Q: The target is Redoxin from Halorubrum: MTLDTVDAPGSCDGEVTLPAPDRPTFVDFFGTWCPPCAEQMPALAEAHDRIGDEVLFVSVTTEPVGEAVSEETVAEWWRENDGDWLVAADVSAELAARLNVGSYPSARAVDASGRVRWATSGTHTTEEFIEGIRQALDG

The starting minibinder is: QSAEELFNNLSEEERREFEEALRKHGKSLDEEIQRIYRQITSDPIARGHDLQEDFEYMVKRRTRKLRNQ

Modelled complex:
Amino acid sequence: MTLDTVDAPGSCDGEVTLPAPDRPTFVDFFGTWCPPCAEQMPALAEAHDRIGDEVLFVSVTTEPVGEAVSEETVAEWWRENDGDWLVAADVSAELAARLNVGSYPSARAVDASGRVRWATSGTHTTEEFIEGIRQALDG
Amino acid sequence: QSAEELFNNLSEEERREFEEALRKHGKSLDEEIQRIYRQITSDPIARGHDLQEDFEYMVKRRTRKLRNQ
């Protein structure tokens, strides 16, 4: 499924296909209005620094970016919370529905064959994210 | 309709701090609480969340941002 990415630190004005074909994918679901999403950004940033080269590492919001929510709203939140990786908008909430996401924060680790290997909700530590992501790796 | 109720349910201290920060920066209370309300409620995921808690967080965040300018 192809989403528009947001021009923000570590990201770009472009597109991303999620989950990635033929490689592991990690997706964090967040909202700019979500307090625990902001609280866990340091843990996500550390996980990205340590394991982000082994998976497609992306944060996704289901906010209607480009309509009721501006791209700048997302980019500002990203800067405020020290985001430095790819961030995209699931404006139809279709990816969230396909991955059975009903609340923020949520995360999914998907293996290279497209199978969900780790699914969680609520806040987590760096080590929990890394352990969850490793379930989607060939190892 | 609900933005006013959500704001009035905040503590007196939270309301006062937000109003003072808005006044110092020439911002309208009504416009700002409607902006926060729409930011939350336009997201389908918000249905799985406590709107009062999320609104309170956004008010506190906005107050903090205005004070740090």

A: The structures and effects on binding discussed here are computed, so they are plausible estimates rather than measurements.

Q: What does Y57F do in the binder's helix 5?

A: It underperforms the starting design in silico. Y57 rests against target W33 and P35, whereas phenylalanine keeps only P35. The hydroxyl may help position the ring.

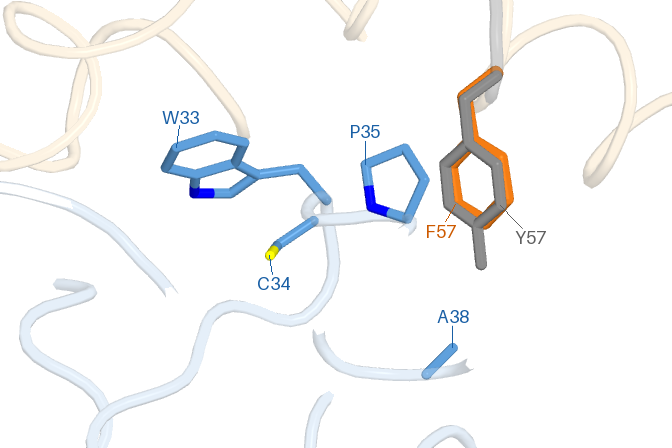
Y57F is shown with the old side chain gray, the new one orange, and target W33, C34, P35 and A38 blue. Dashes in these pictures mark polar contacts in a single prediction; the text goes by what most predictions agree on, which may be fewer bonds.

Q: What about A46V, in helix 4?

A: The prediction is essentially unchanged, so the starting design remains the current lead. Alanine sits against target W33, while valine only grazes it and the G102 to Y104 loop. Binder Y57 adds a contact with target C34, without evident net benefit.

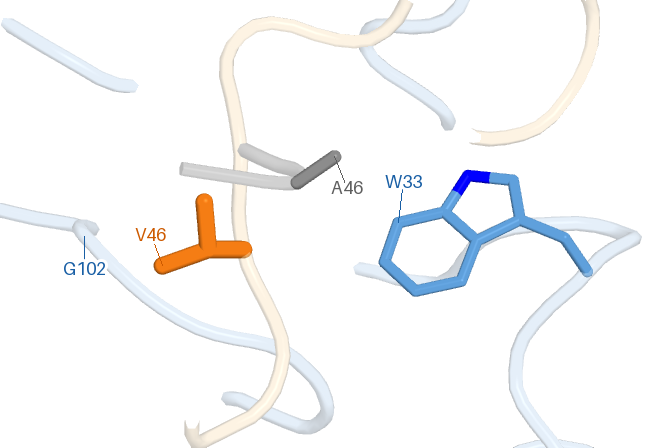
A46V is shown beside target W33 and G102.

Q: And I45S in helix 4, together with D54Y in helix 5?

A: That is a large predicted loss, and the candidate cannot be placed reliably on the target. I45 ordinarily covers target W33, T62 and V101 through Y104, while D54 lies against W33. Serine may give up too much nonpolar surface, or tyrosine may crowd W33; the effects cannot be separated.

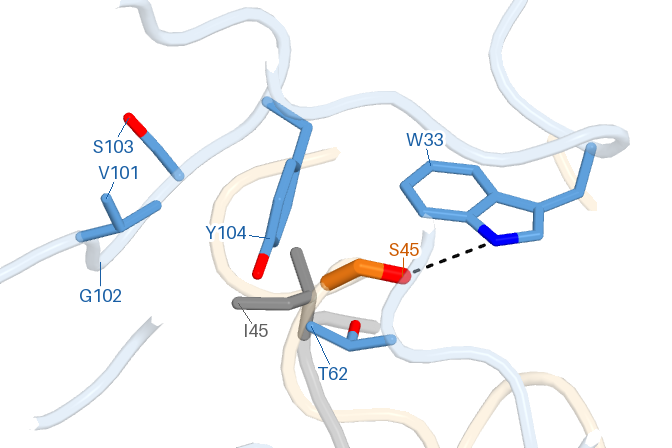
I45S appears with target W33, T62, V101, G102, S103 and Y104.

Q: How does I40L, in helix 3, fare?

A: It comes out far behind in the prediction. I40 leans on target W33, and with leucine the binding arrangement becomes uncertain. Both residues are hydrophobic and equal in size, so where the side chain branches probably matters.

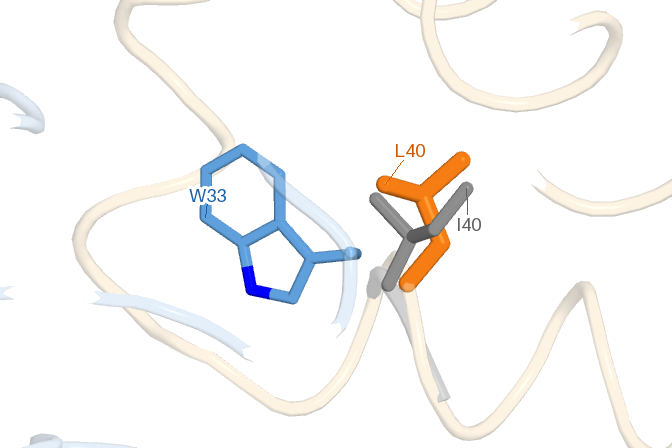
I40L is drawn next to target W33.

Q: What happens with D43H, in the loop after helix 3, plus K65R in helix 5?

A: The modelled interface deteriorates sharply, leaving no dependable pose. D43 hydrogen-bonds to target W33, T62 and Y104, and K65 forms salt bridges with target E76 and E80. Arginine keeps the positive charge, so disruption of the aspartate's network seems the likelier cause, though neither substitution is tested alone.

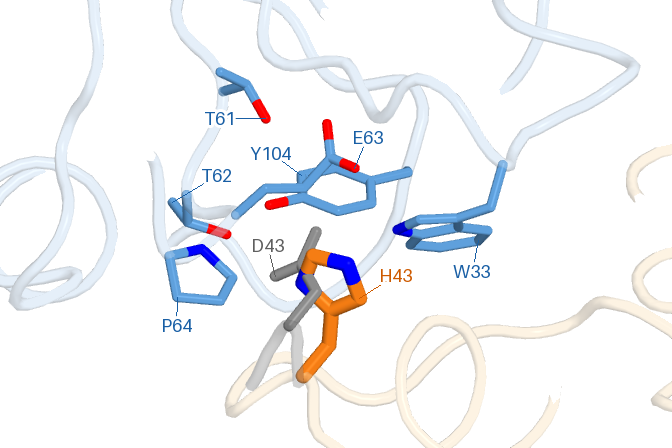
D43H is shown among target W33, T61, T62, E63, P64 and Y104.

Q: Back in helix 3, what does I40D do?

A: It is expected to hurt. Aspartate still meets target W33, but binder D43 loses its hydrogen bond and packing with target Y104, and binder I45 loses target V101. New contacts from binder Y57 to target C34, A38 and W77 apparently do not compensate.

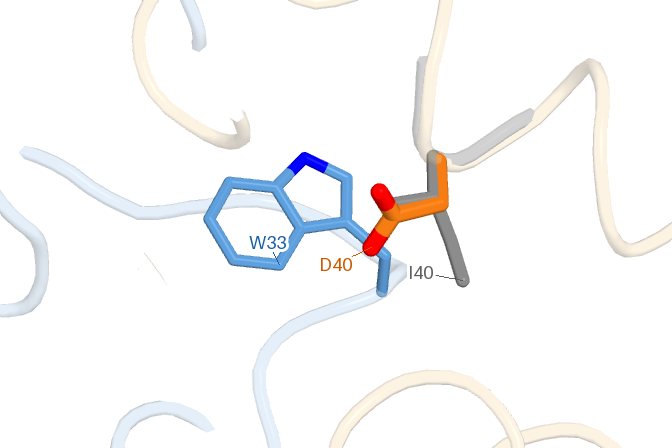
I40D is shown beside target W33.

Q: And D43M in the loop, with K65H in helix 5?

A: This candidate underperforms badly in silico, with no trustworthy placement. Methionine cannot reproduce the aspartate's hydrogen bonds, and mostly neutral histidine is a poor partner for target E76 and E80. Either could contribute.

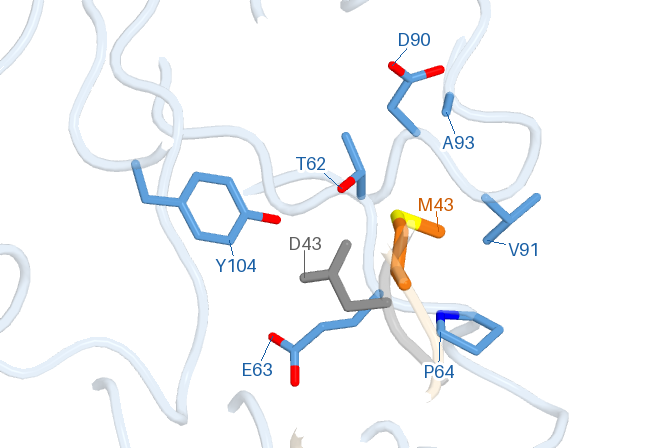
D43M, laid onto the earlier design's pose, appears with target T62, E63, P64, D90, V91, A93 and Y104.

Q: What comes of Q39E in helix 3 with I45L in helix 4?

A: The pair is a predicted gain and becomes the current lead. Position 39 gives up its hydrogen bond to target T32. L45 keeps target T62 and G102 through Y104 but leaves W33 and V101. Binder Y57 gains a hydrogen bond to target W77, while binder K65 loses its salt bridge to target E80. The binder may settle more comfortably, but these mixed changes give no clear explanation, and neither substitution can take sole credit.

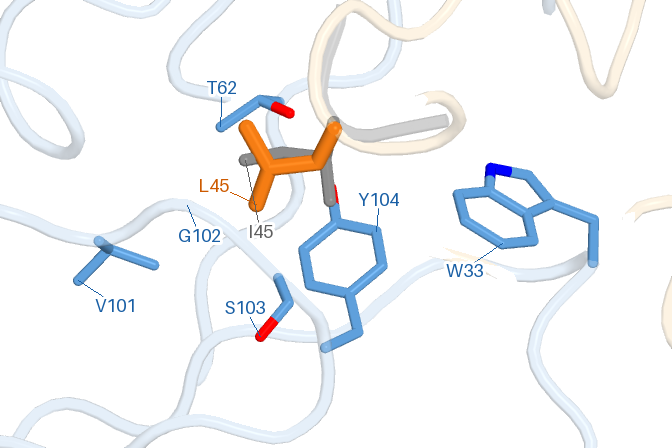
I45L is drawn with target W33, T62, V101, G102, S103 and Y104.

Q: From there, what does E39M do in helix 3?

A: It comes out ahead in the prediction and is carried forward with L45. Both side chains only skim the target, glutamate near W33, E63, A68 and V69, and methionine trading E63 for T73. Removing a negative charge near target E63 may be what helps.

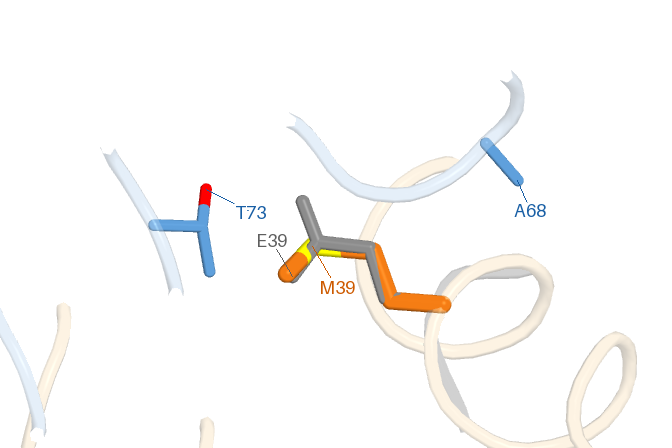
E39M appears beside target A68 and T73.

Q: What about Y57R and R61F, both in helix 5?

A: They bring a large predicted loss, and the pose becomes unreliable. In the current lead, Y57 touches target W33, C34, P35 and A38 and hydrogen-bonds to W77, while R61 pairs with target E80. Position 57 loses its ring and position 61 its charge, and either could matter.

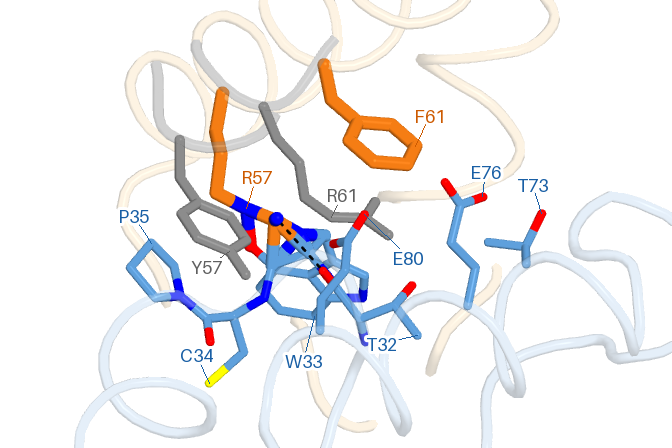
Y57R and R61F are shown with target T32, W33, C34, P35, T73, E76 and E80.

Q: How does D54S do in the same helix?

A: The modelled interface improves, making this the current lead. Serine keeps the aspartate's contact with target W33 and adds a hydrogen bond to that residue's backbone. A small hydroxyl group probably suits this spot better than a carboxylate.

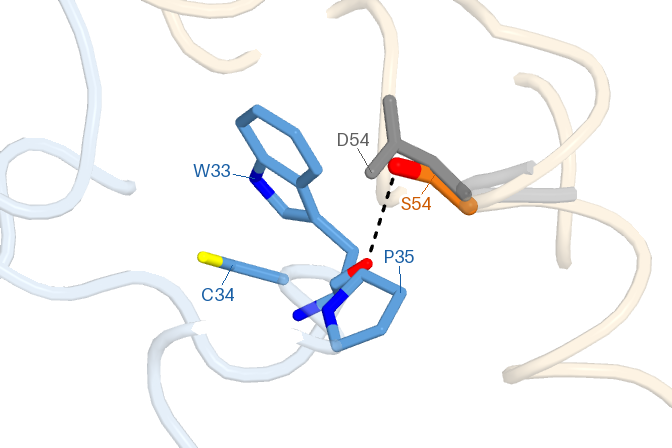
D54S is drawn beside target W33, C34 and P35.

Q: And I40T, in helix 3?

A: It falls behind the current lead in the prediction. Threonine still contacts target W33 and branches like isoleucine, but is smaller and more polar. Taken with leucine and aspartate, this suggests the site favors both isoleucine's shape and its nonpolar bulk.

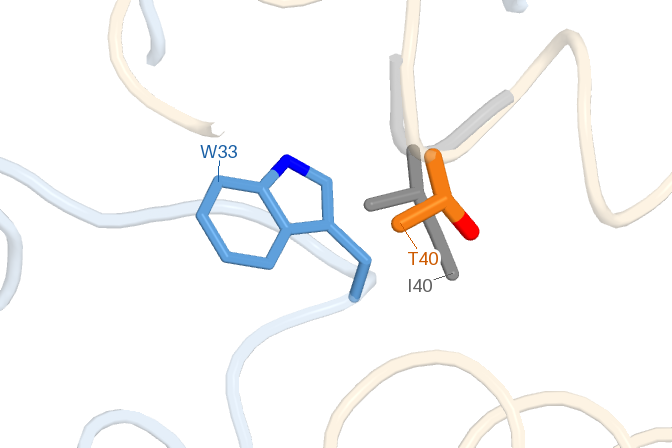
I40T appears next to target W33.

Q: What does E53D do in helix 5?

A: It is a tie in silico, so E53 stays. Glutamate lies against target P35, which the shorter aspartate hardly reaches. That contact probably contributes little.

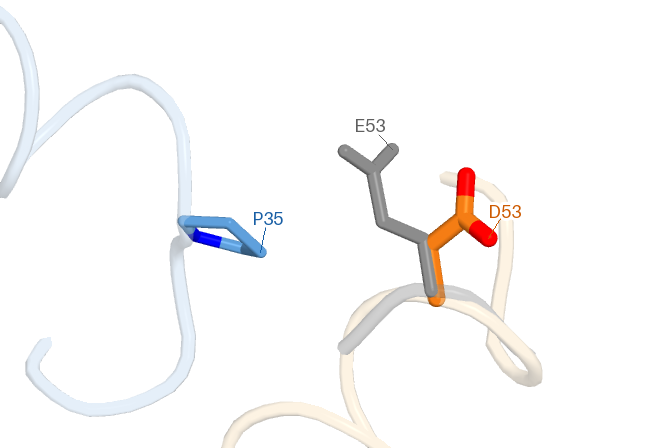
E53D is shown with target P35.

Q: What about S42M in helix 3, with D43W in the adjoining loop?

A: These are expected to hurt greatly, and no convincing pose emerges. S42 normally sits against target P64, beside the hydrogen-bond network of D43. The bulkier residues may crowd the site and break that network. Every candidate replacing D43 fares very poorly, though each carries a second substitution.

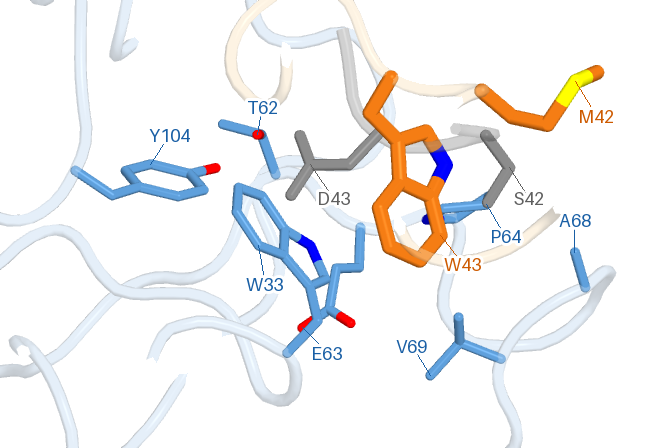
D43W and S42M appear with target W33, T62, E63, P64, A68, V69 and Y104.

Q: How do P44Q and L45Y fare in helix 4?

A: The candidate underperforms by a wide margin in silico. Position 44 only brushes the target either way. Y45 adds contacts with target A96 and V101, including a hydrogen bond to the V101 backbone, but leaves S103. Binder D43 also loses its hydrogen bond and packing with target Y104. The larger ring may displace the binder's loop, or losing proline may loosen it.

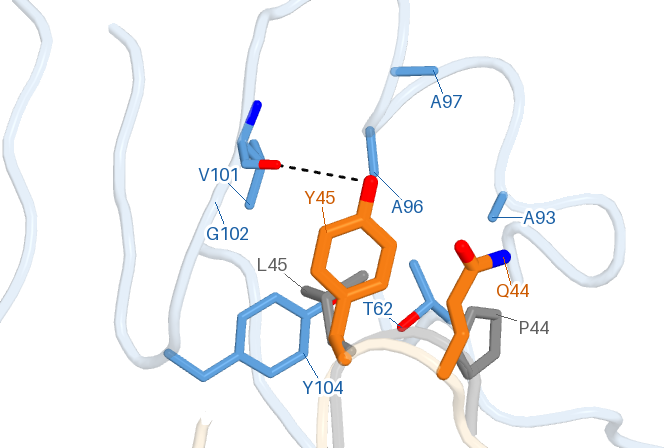
L45Y and P44Q are drawn with target T62, A93, A96, A97, V101, G102 and Y104.

Q: And L45M in helix 4, with S54Q in helix 5?

A: The modelled interface deteriorates greatly. M45 exchanges target T62 for V101, Q54 lacks serine's hydrogen bond to the target W33 backbone, and binder D43 stops packing against target Y104. Binder R61 gains contacts with target T32 and W77, apparently too little to compensate. Each substitution's share is unknown.

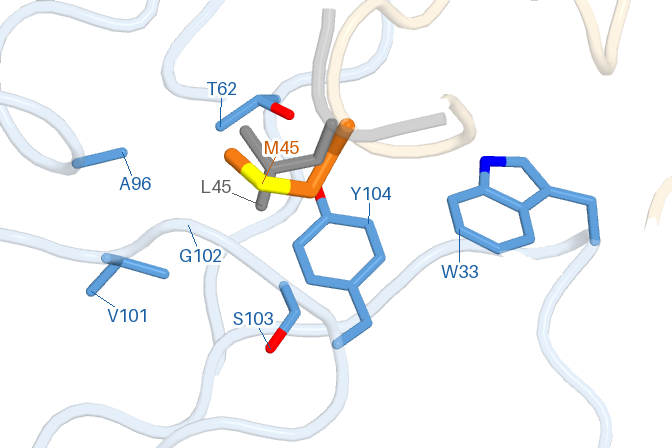
L45M is shown with target W33, T62, A96, V101, G102, S103 and Y104.

Q: Which design is best overall?

A: The one carrying Q39M, I45L and D54S comes out far ahead of the start in the prediction, with a confidently modelled interface. Its sequence is: QSAEELFNNLSEEERREFEEALRKHGKSLDEEIQRIYRMITSDPLARGHDLQESFEYMVKRRTRKLRNQ

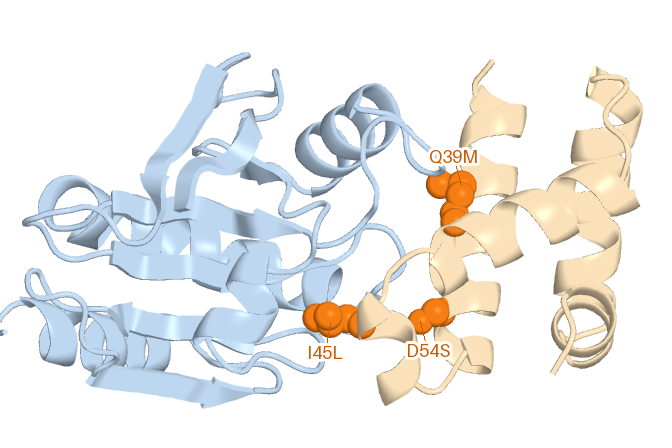
The final complex shows the target pale blue, the binder pale orange, and side chains that differ from the start as orange spheres.

Q: What does this target want from a binder?

A: The predictions favor surrounding target W33 with binder I40, D43, A46, H49, S54, Y57 and M58. They prefer isoleucine at 40, a small hydrogen-bonding serine at 54, and tyrosine at 57, which also reaches target P35 and W77. Aspartate at 43 appears to tie together target W33, T62 and Y104, while binder H49 hydrogen-bonds to the Y104 backbone.

Around that core, the favored design has leucine at 45 against the target's G102 to Y104 loop, methionine rather than glutamate at 39, and positive charges at 61 and 65 facing target E80 and E76. The predictions argue against replacing I40 or Y57 even conservatively and, on evidence from paired substitutions, against replacing D43 or putting serine, tyrosine or methionine at 45. They also disfavor gaining contacts elsewhere at the expense of those between binder D43 and target Y104.